# Designing an antibody Fv against an ASCH domain protein

The target is an ASCH domain-containing protein from Eubacteriales: MKEGYKLEDTIILNGKVGWVNTGDDADSIIGIQNIQKVKRFSGEEIVVSNDGFAFSKEMESRCGWLDRYASIQMLTGDTPIDMDHIDETKIVSMEGITESEYYHRYSDYTGYLWTEEEFKCGGHDLLKILEGNMGKYIHIEIELYSRC

The starting Fv, with heavy (HC) and light (LC) chains each numbered sequentially: VH: EVQLQESGPSLVKPSQTLSLTCSVTGDSVTSGSWSWIRKFPGNKLEYMGYINKDGNPNYHPSLKSRISITRDTSKNQYYLQLNSVTTEDTATYYCASPRDLVWGAGTTVTVSS VL: DIVLTQSPATLSVTPGDSVSLSCRASQSVRFFLHWYQQKSHESPRLLIKYAHKLASGIPSRFSGSGSGTDFTLSINSVETEDFGMYFCQQIYDDNPTFGGGTKLEIK

Predicted starting complex, target first:
């Protein structure tokens, strides 16, 4: 692992990439559907909405995303991911400093204030990666570290 | 329940101004952005523009030189004017509620000599 | 303008078939995409809002998926009342645009 960092948590998500409702019609966040519980190394369970795990919202509010180093491994597929038979050659890995940025703009057409997000690990935008896998099954393992 | 109804002439001569009215019930024309949309022969849809909650219009760039969208809040109506029409403006014209969630029945306007 | 390309232009099916209609955008519109149905002699009817949300009063056999540039409207077990035109619309910017439409017709 990274020298000078302490592992704080491991979050394991397994489900289907999709939009997760967080409020009104335009309040959807990309996330993982068909998850009732999120497995964590700390042993704490996160109960998510029936719509699923709204990725950026849950990672920030419950998992301590900000000011971390993250190591992320993910695997996508057209069928449910078998946790017992993972093809390791198809795992996509990334790591680095966690970053988030929020942009607000008013849409005159809709009359709503839109929030657009950047949600990065080591320069990789996780929200864009999830959007590119819309409708696919996904397994994600996220290790979160803090500096010693 | 929001309802919209278009009214105006069914025939307009080339070079004249097309004027249409959208009458709204069940919501206020100040509640958001209210739209004008048209469908050409051949089923092509064109978004023409909207008037926002503050009464400021926004127009499709291709129409900006000859389109006007206005409203009358006391009558709960908004209006389309399209200047210098040609036969290419023959279409079914629709008004639509904010976010285009509810459309009027539409009115067919023919531009012909 | 953001160009929306719908395919196929015409889809001939027998009632009971399941179908998928495609809408592709020339640049990302994220999830800001609506689907409409228009039957002969009727005004357009909203089916799907914001890419995936079923509009009020719309049967559950309709569903939407996609994000960014590729979107799909799915109809599970087409009924005779479903034949007509289908349009996608992007509402990402203040200059909304429509796709050219897909005609769903009886085989």
């Amino acid at each position: 692992m990274k020298e000078g960092y302490k592992l704080e948590d491991t979050i394991i998500l397994n489900g289907k990439v999709g939009w997760v409702n967080t409020g009104d019609d335009a309040d959807s966040i990309i996330g993982i559907q068909n998850i009732q519980k999120v497995k964590r190394f700390s042993g704490e369970e996160i109960v998510v909405s029936n719509d699923g795990f709204a990725f950026s919202k849950e990672m920030e509010s419950r998992c301590g995303w900000l000011d971390r180093y993250a190591s992320i491994q993910m695997l996508t597929g057209d069928t449910p991911i078998d946790m017992d038979h993972i093809d390791e050659t198809k795992i996509v890995s990334m790591e680095g400093i966690t970053e988030s940025e929020y942009y607000h703009r008013y849409s005159d057409y809709t009359g709503y204030l839109w929030t657009e997000e950047e949600f990065k690990c080591g320069g990789h935008d996780l929200l864009k990666i999830l959007e590119g896998n819309m409708g696919k099954y996904i397994h994600i393992e996220i290790e979160l570290y803090s500096r010693c | 329940e929001v309802q919209l109804q278009e009214s105006g002439p069914s025939l307009v001569k080339p070079s004249q101004t097309l004027s249409l009215t959208c009458s709204v019930t069940g919501d206020s024309v100040t509640s958001g952005s209210w739209s004008w949309i048209r469908k050409f022969p051949g089923n092509k849809l064109e978004y023409m523009g909207y008037i926002n909650k503050d009464g400021n219009p926004n127009y499709h760039p291709s129409l900006k030189s000859r389109i006007s969208i206005t409203r009358d809040t006391s009558k709960n109506q908004y209006y389309l004017q399209l200047n210098s029409v040609t036969t290419e403006d023959t279409a079914t014209y629709y008004c639509a509620s904010p976010r285009d969630l509810v459309w009027g029945a539409g009115t067919t306007v023919t531009v012909s000599s | 303008d953001i160009v929306l390309t719908q395919s196929p232009a015409t889809l001939s099916v027998t009632p009971g078939d399941s179908v998928s209609l495609s809408c592709r955008a020339s640049q990302s519109v994220r999830f800001f995409l609506h689907w409409y149905q228009q039957k002969s002699h009727e005004s357009p009817r909203l089916l799907i809002k914001y890419a995936h949300k079923l509009a009020s009063g719309i049967p559950s056999r309709f569903s939407g998926s996609g994000s960014g540039t590729d979107f799909t409207l799915s109809i599970n077990s087409v009924e005779t009342e479903d034949f007509g035109m289908y349009f996608c619309q992007q509402i990402y910017d203040d200059n909304p645009t429509f796709g050219g439409g897909t005609k769903l017709e009886i085989k």

All structures and binding outcomes here are computed predictions, not laboratory measurements.

## Design 1

Q: HC Arg99 contacts target Thr110 and Tyr112, hydrogen-bonding to the former's backbone, while LC Phe31 rests on target Trp19. Are HC R99Y and LC F31W tolerated without loss of predicted affinity?

A: No, predicted affinity falls, and the model cannot place the binder reliably. Either bulky ring might fit poorly. The starting Fv remains the current lead.

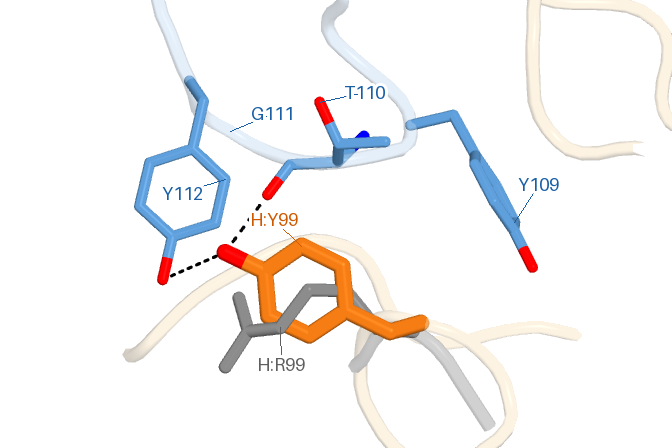
HC R99Y near target Thr110 and Tyr112, with the old side chain gray, the new one orange and the target blue. These views use one predicted model apiece and draw its polar contacts as dashes; the text goes by what most predictions agree on, which may be fewer bonds.

## Design 2

Q: HC Ser33 and Asn52 both hydrogen-bond to target Asp108, and the serine also touches target Tyr109. How do HC S33H and N52Y affect the computed favourability of binding?

A: It goes down, with no dependable pose. Rings may crowd a site suited to small polar groups. Neither change is kept.

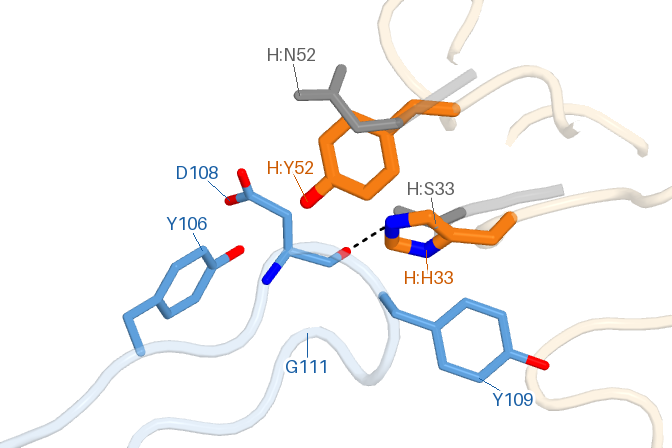
HC S33H and N52Y near target Asp108 and Tyr109.

## Design 3

Q: LC Phe31, in CDR-L1, lies against target Trp19. Does LC F31N improve predicted binding over the current lead?

A: Yes, predicted binding improves. LC Asn31 keeps the Trp19 contact and hydrogen-bonds to the backbone of target Ala26, while LC Arg30 gains a bond to target Ser28's backbone. The small amide probably helps by reaching a polar partner that phenylalanine cannot use. This becomes the current lead.

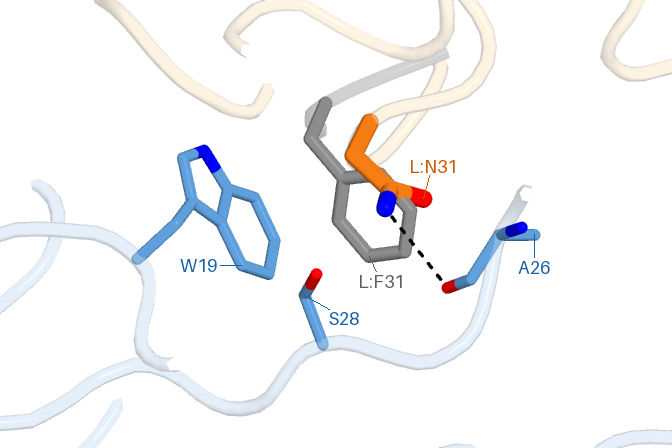
LC F31N near target Trp19, Ala26 and Ser28.

## Design 4

Q: LC His52 sits on target Trp19 and hydrogen-bonds to target Ser28; LC Gln89 grazes target Tyr109. Are LC H52V and Q89I tolerated in the model?

A: Yes, predicted affinity is about unchanged. LC Val52 only brushes Trp19, and LC Ile89 makes no lasting contact. The HC gains packing around target Asp108 and Tyr109 but loses hydrogen bonds, effects that may offset each other. The current lead stays.

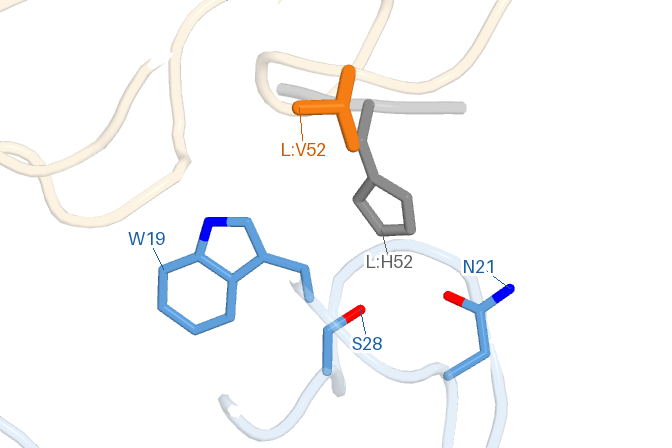
LC H52V near target Trp19, Asn21 and Ser28.

## Design 5

Q: HC Asn52 hydrogen-bonds to target Asp108, and LC Ala51 just reaches target Trp19. What do HC N52S and LC A51Y do to the computed favourability of binding?

A: It goes down. LC Tyr51 packs against and hydrogen-bonds to Trp19, but LC Asn31 loses its contact there. Both HC Ser52 and HC Tyr50 lack the earlier bonds to Asp108. These losses plausibly outweigh the gain, and the pair is dropped.

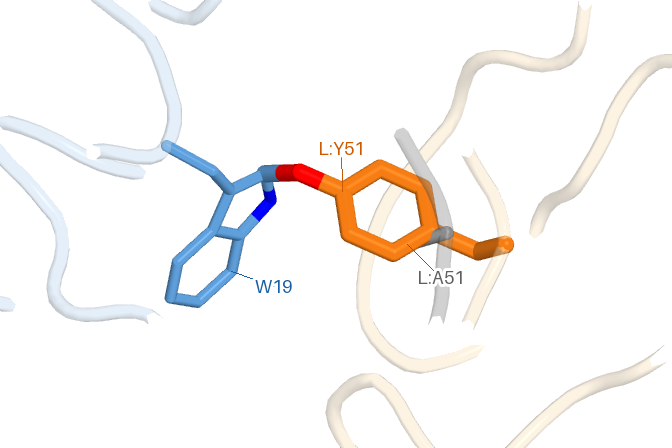
LC A51Y beside target Trp19.

## Design 6

Q: LC His52, in CDR-L2, engages target Trp19 and Ser28. Does LC H52L bind better than the current lead in the prediction?

A: No, predicted binding declines sharply, with no reliable pose. Leucine cannot bond to Ser28, but neither can the valine tolerated in Design 4, so the contacts do not explain the drop. The histidine stays.

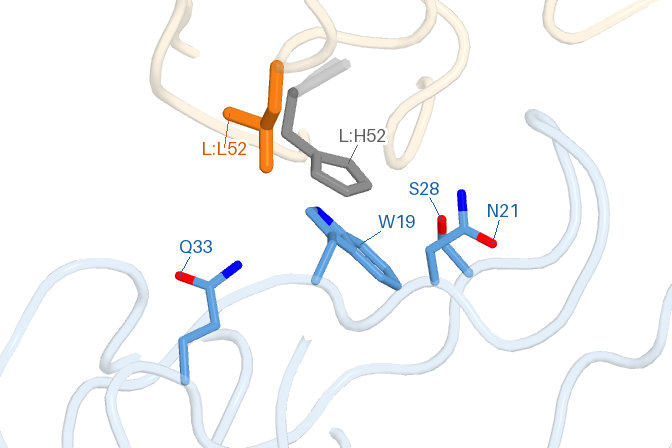
LC H52L near target Trp19, Asn21 and Ser28.

## Design 7

Q: HC Ser33 bonds to target Asp108's backbone, and LC Lys53 to the backbones of target Gly23, Asp25 and Asp27. Are HC S33D and LC K53Y tolerated without loss of predicted affinity?

A: No, predicted affinity falls steeply and the pose is uncertain. One change puts a negative charge near Asp108; the other removes a positive charge from an acidic loop. Either could be responsible, and both are discarded.

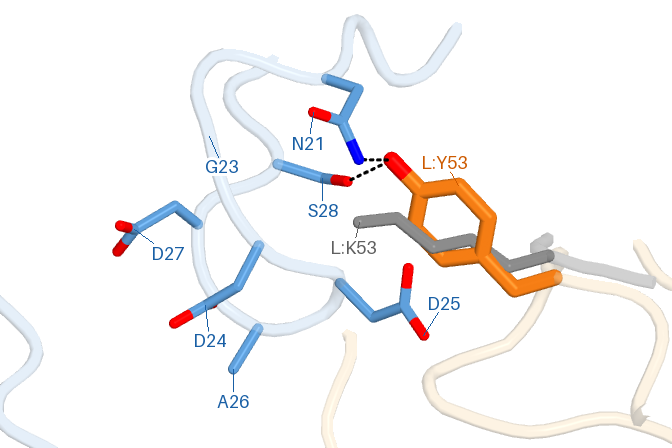
LC K53Y near target Gly23, Asp25 and Asp27.

## Design 8

Q: LC Ala51 makes only glancing contact with target Trp19. How does LC A51P affect the computed favourability of binding?

A: It goes down. LC Pro51 has no stable target contact, and the bonds from LC Asn31 to target Ala26 and LC His52 to target Ser28 disappear. Proline's constrained backbone may shift CDR-L2 and its neighbours. The current lead stands.

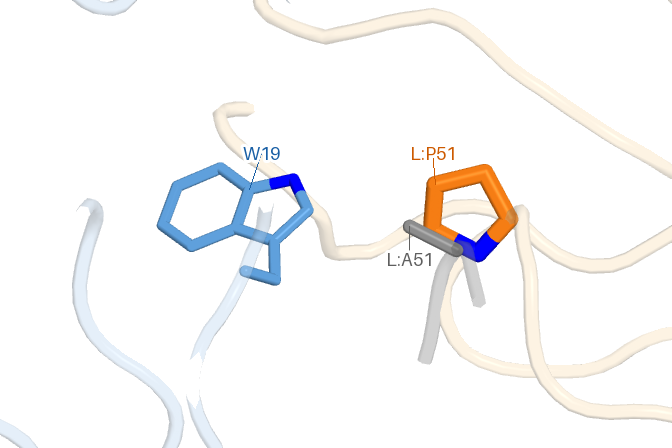
LC A51P near target Trp19.

## Design 9

Q: LC Phe32 nestles among target Ala26, Thr110, Tyr112 and Trp114, while LC Asp94 hydrogen-bonds to target Ser107 and Tyr109's backbone. Do LC F32L and D94S improve predicted binding over the current lead?

A: No, predicted binding is much weaker, and the binder finds no convincing position. Lost aromatic packing, lost hydrogen bonds or both could account for this. Neither change is retained.

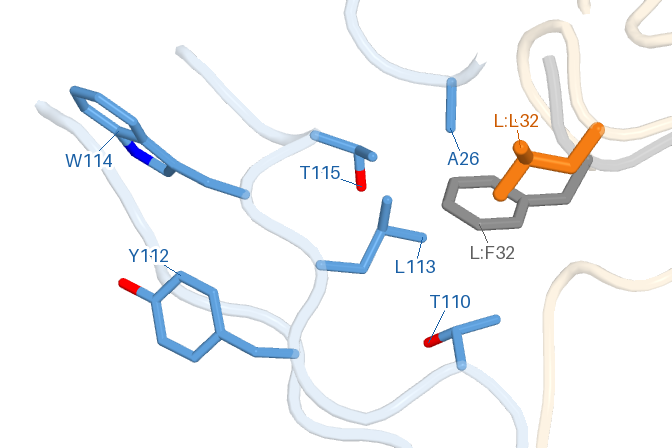
LC F32L near target Ala26, Thr110, Tyr112 and Trp114.

## Design 10

Q: LC Asn31 touches target Trp19 and bonds to target Ala26; LC Tyr50 covers target Asp25, Ala26 and Tyr112. Are LC N31E and Y50M tolerated in the model?

A: No, much predicted affinity is lost. LC Glu31 keeps only Trp19, and LC Met50 only Tyr112. Glutamate cannot donate asparagine's hydrogen bond and brings negative charge toward an acidic loop, so a weaker hold on that loop is a likely cause. The pair is dropped.

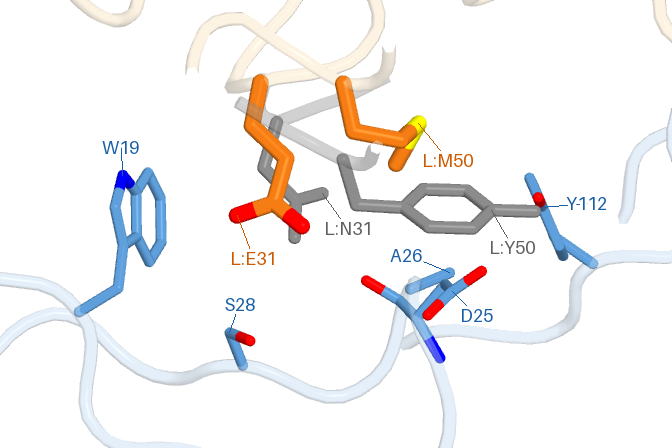
LC N31E and Y50M near target Trp19, Asp25, Ala26 and Tyr112.

## Design 11

Q: In CDR-L3, LC Tyr92 lies against target Arg105 and Trp114 and hydrogen-bonds to target Glu116; LC Asp93 skims target Tyr109. How do LC Y92D and D93W affect the computed favourability of binding?

A: It goes down. LC Trp93 picks up Arg105, but LC Asp92 hardly reaches Trp114 and loses Glu116. A short acid probably substitutes poorly for a ring beside a glutamate, though its effect is not isolated. The current lead stays.

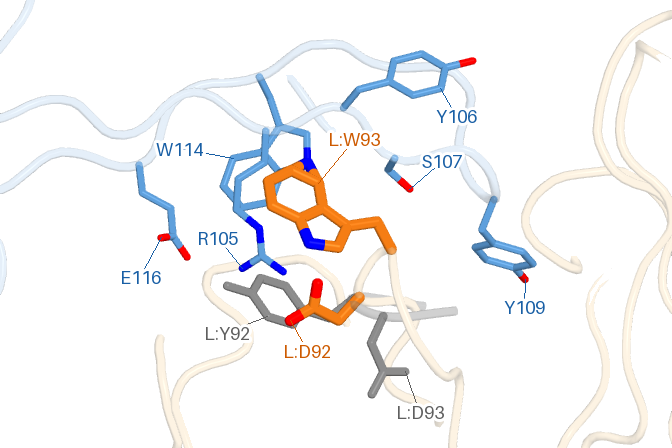
LC Y92D and D93W near target Arg105, Trp114 and Glu116.

## Design 12

Q: HC Arg99 forms a salt bridge with target Asp25 and bonds to target Thr110's backbone; LC Asn31 contacts target Trp19 and Ala26. Do HC R99K and LC N31P improve predicted binding over the current lead?

A: No, predicted binding declines greatly, leaving no trustworthy pose. Lysine keeps the charge but offers fewer hydrogen bonds, and proline offers no donor; either may matter. Both are discarded.

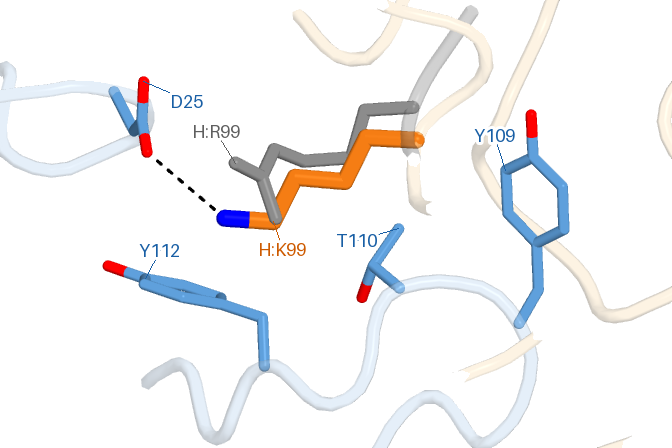
HC R99K near target Asp25 and Thr110.

## Design 13

Q: LC Ile91 packs against target Tyr109, which LC Asp93 barely meets. Are LC I91V and D93G tolerated without loss of predicted affinity?

A: Yes, and predicted affinity even improves. LC Val91 touches both Tyr109 and target Thr110, and the backbone of LC Gly93 hydrogen-bonds to target Ser107. Smaller residues may let CDR-L3 settle closer, though the credit cannot be divided. This becomes the current lead.

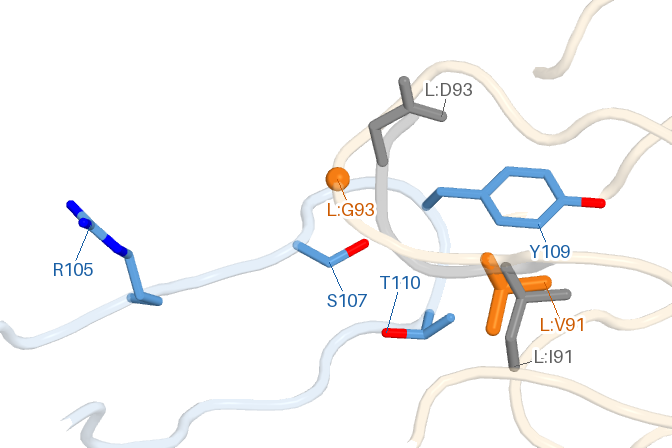
LC I91V and D93G near target Ser107, Tyr109 and Thr110.

## Design 14

Q: LC Ala51 grazes target Trp19, while LC His52 rests on it and now bonds to target Asn21 and Ser28. How do LC A51V and H52Y affect the computed favourability of binding?

A: It goes up. LC Val51 still only grazes Trp19, and LC Tyr52 keeps the Trp19 and Ser28 contacts. LC Lys53 takes over the bond to Asn21, and LC Arg30 gains a salt bridge with target Glu116. A larger polar ring may suit this surface, but neither change is tested alone. Both are kept.

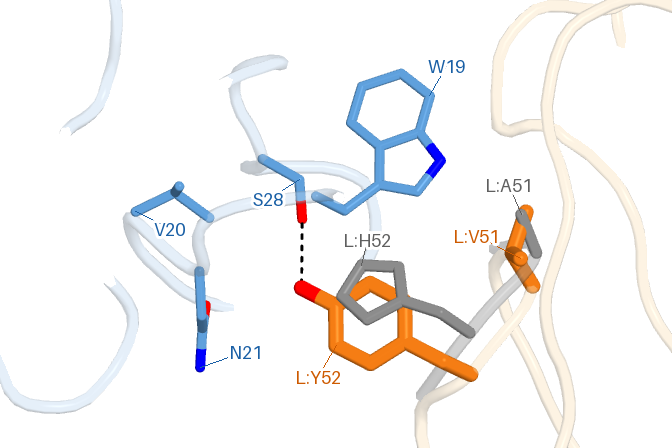
LC H52Y and A51V near target Trp19, Asn21 and Ser28.

## What this target wants

Design 14 is the best overall, predicted to bind far better than the start. It carries LC F31N, A51V, H52Y, I91V and D93G: VH: EVQLQESGPSLVKPSQTLSLTCSVTGDSVTSGSWSWIRKFPGNKLEYMGYINKDGNPNYHPSLKSRISITRDTSKNQYYLQLNSVTTEDTATYYCASPRDLVWGAGTTVTVSS VL: DIVLTQSPATLSVTPGDSVSLSCRASQSVRNFLHWYQQKSHESPRLLIKYVYKLASGIPSRFSGSGSGTDFTLSINSVETEDFGMYFCQQVYGDNPTFGGGTKLEIK

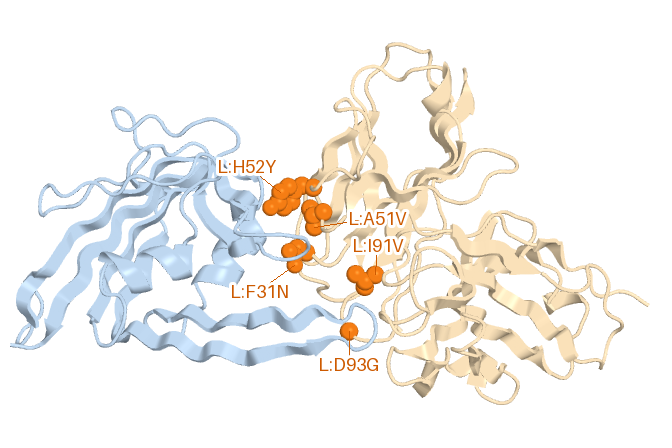
The final complex, with the target pale blue, the binder pale orange and changed side chains as orange spheres.

Around target Asp108 and Tyr109, the predictions favour small polar HC Ser33 and Asn52, aromatic HC Tyr47 and Tyr50, and hydrogen bonds from HC Asp100 and LC Asp94. Compact LC Val91 and Gly93 fit alongside, and HC Arg99 holds target Thr110's backbone.

The acidic loop around target Asp25 suits positive LC Lys49 and Lys53, a hydrogen-bond donor at LC Asn31, and the ring of LC Tyr50. Target Trp114 takes aromatic LC Phe32 and Tyr92, while target Glu116 pairs with LC Arg30. At target Trp19, the model favours a polar ring at LC 52, with framework LC Gly66 and Ser67 adding contacts.

The predictions disfavour LC Pro51 and Leu52, each tested alone. Evidence from paired changes is less direct, but argues against adding acids near the target's acidic residues, removing interface aromatics, or placing rings at HC 33 and 52.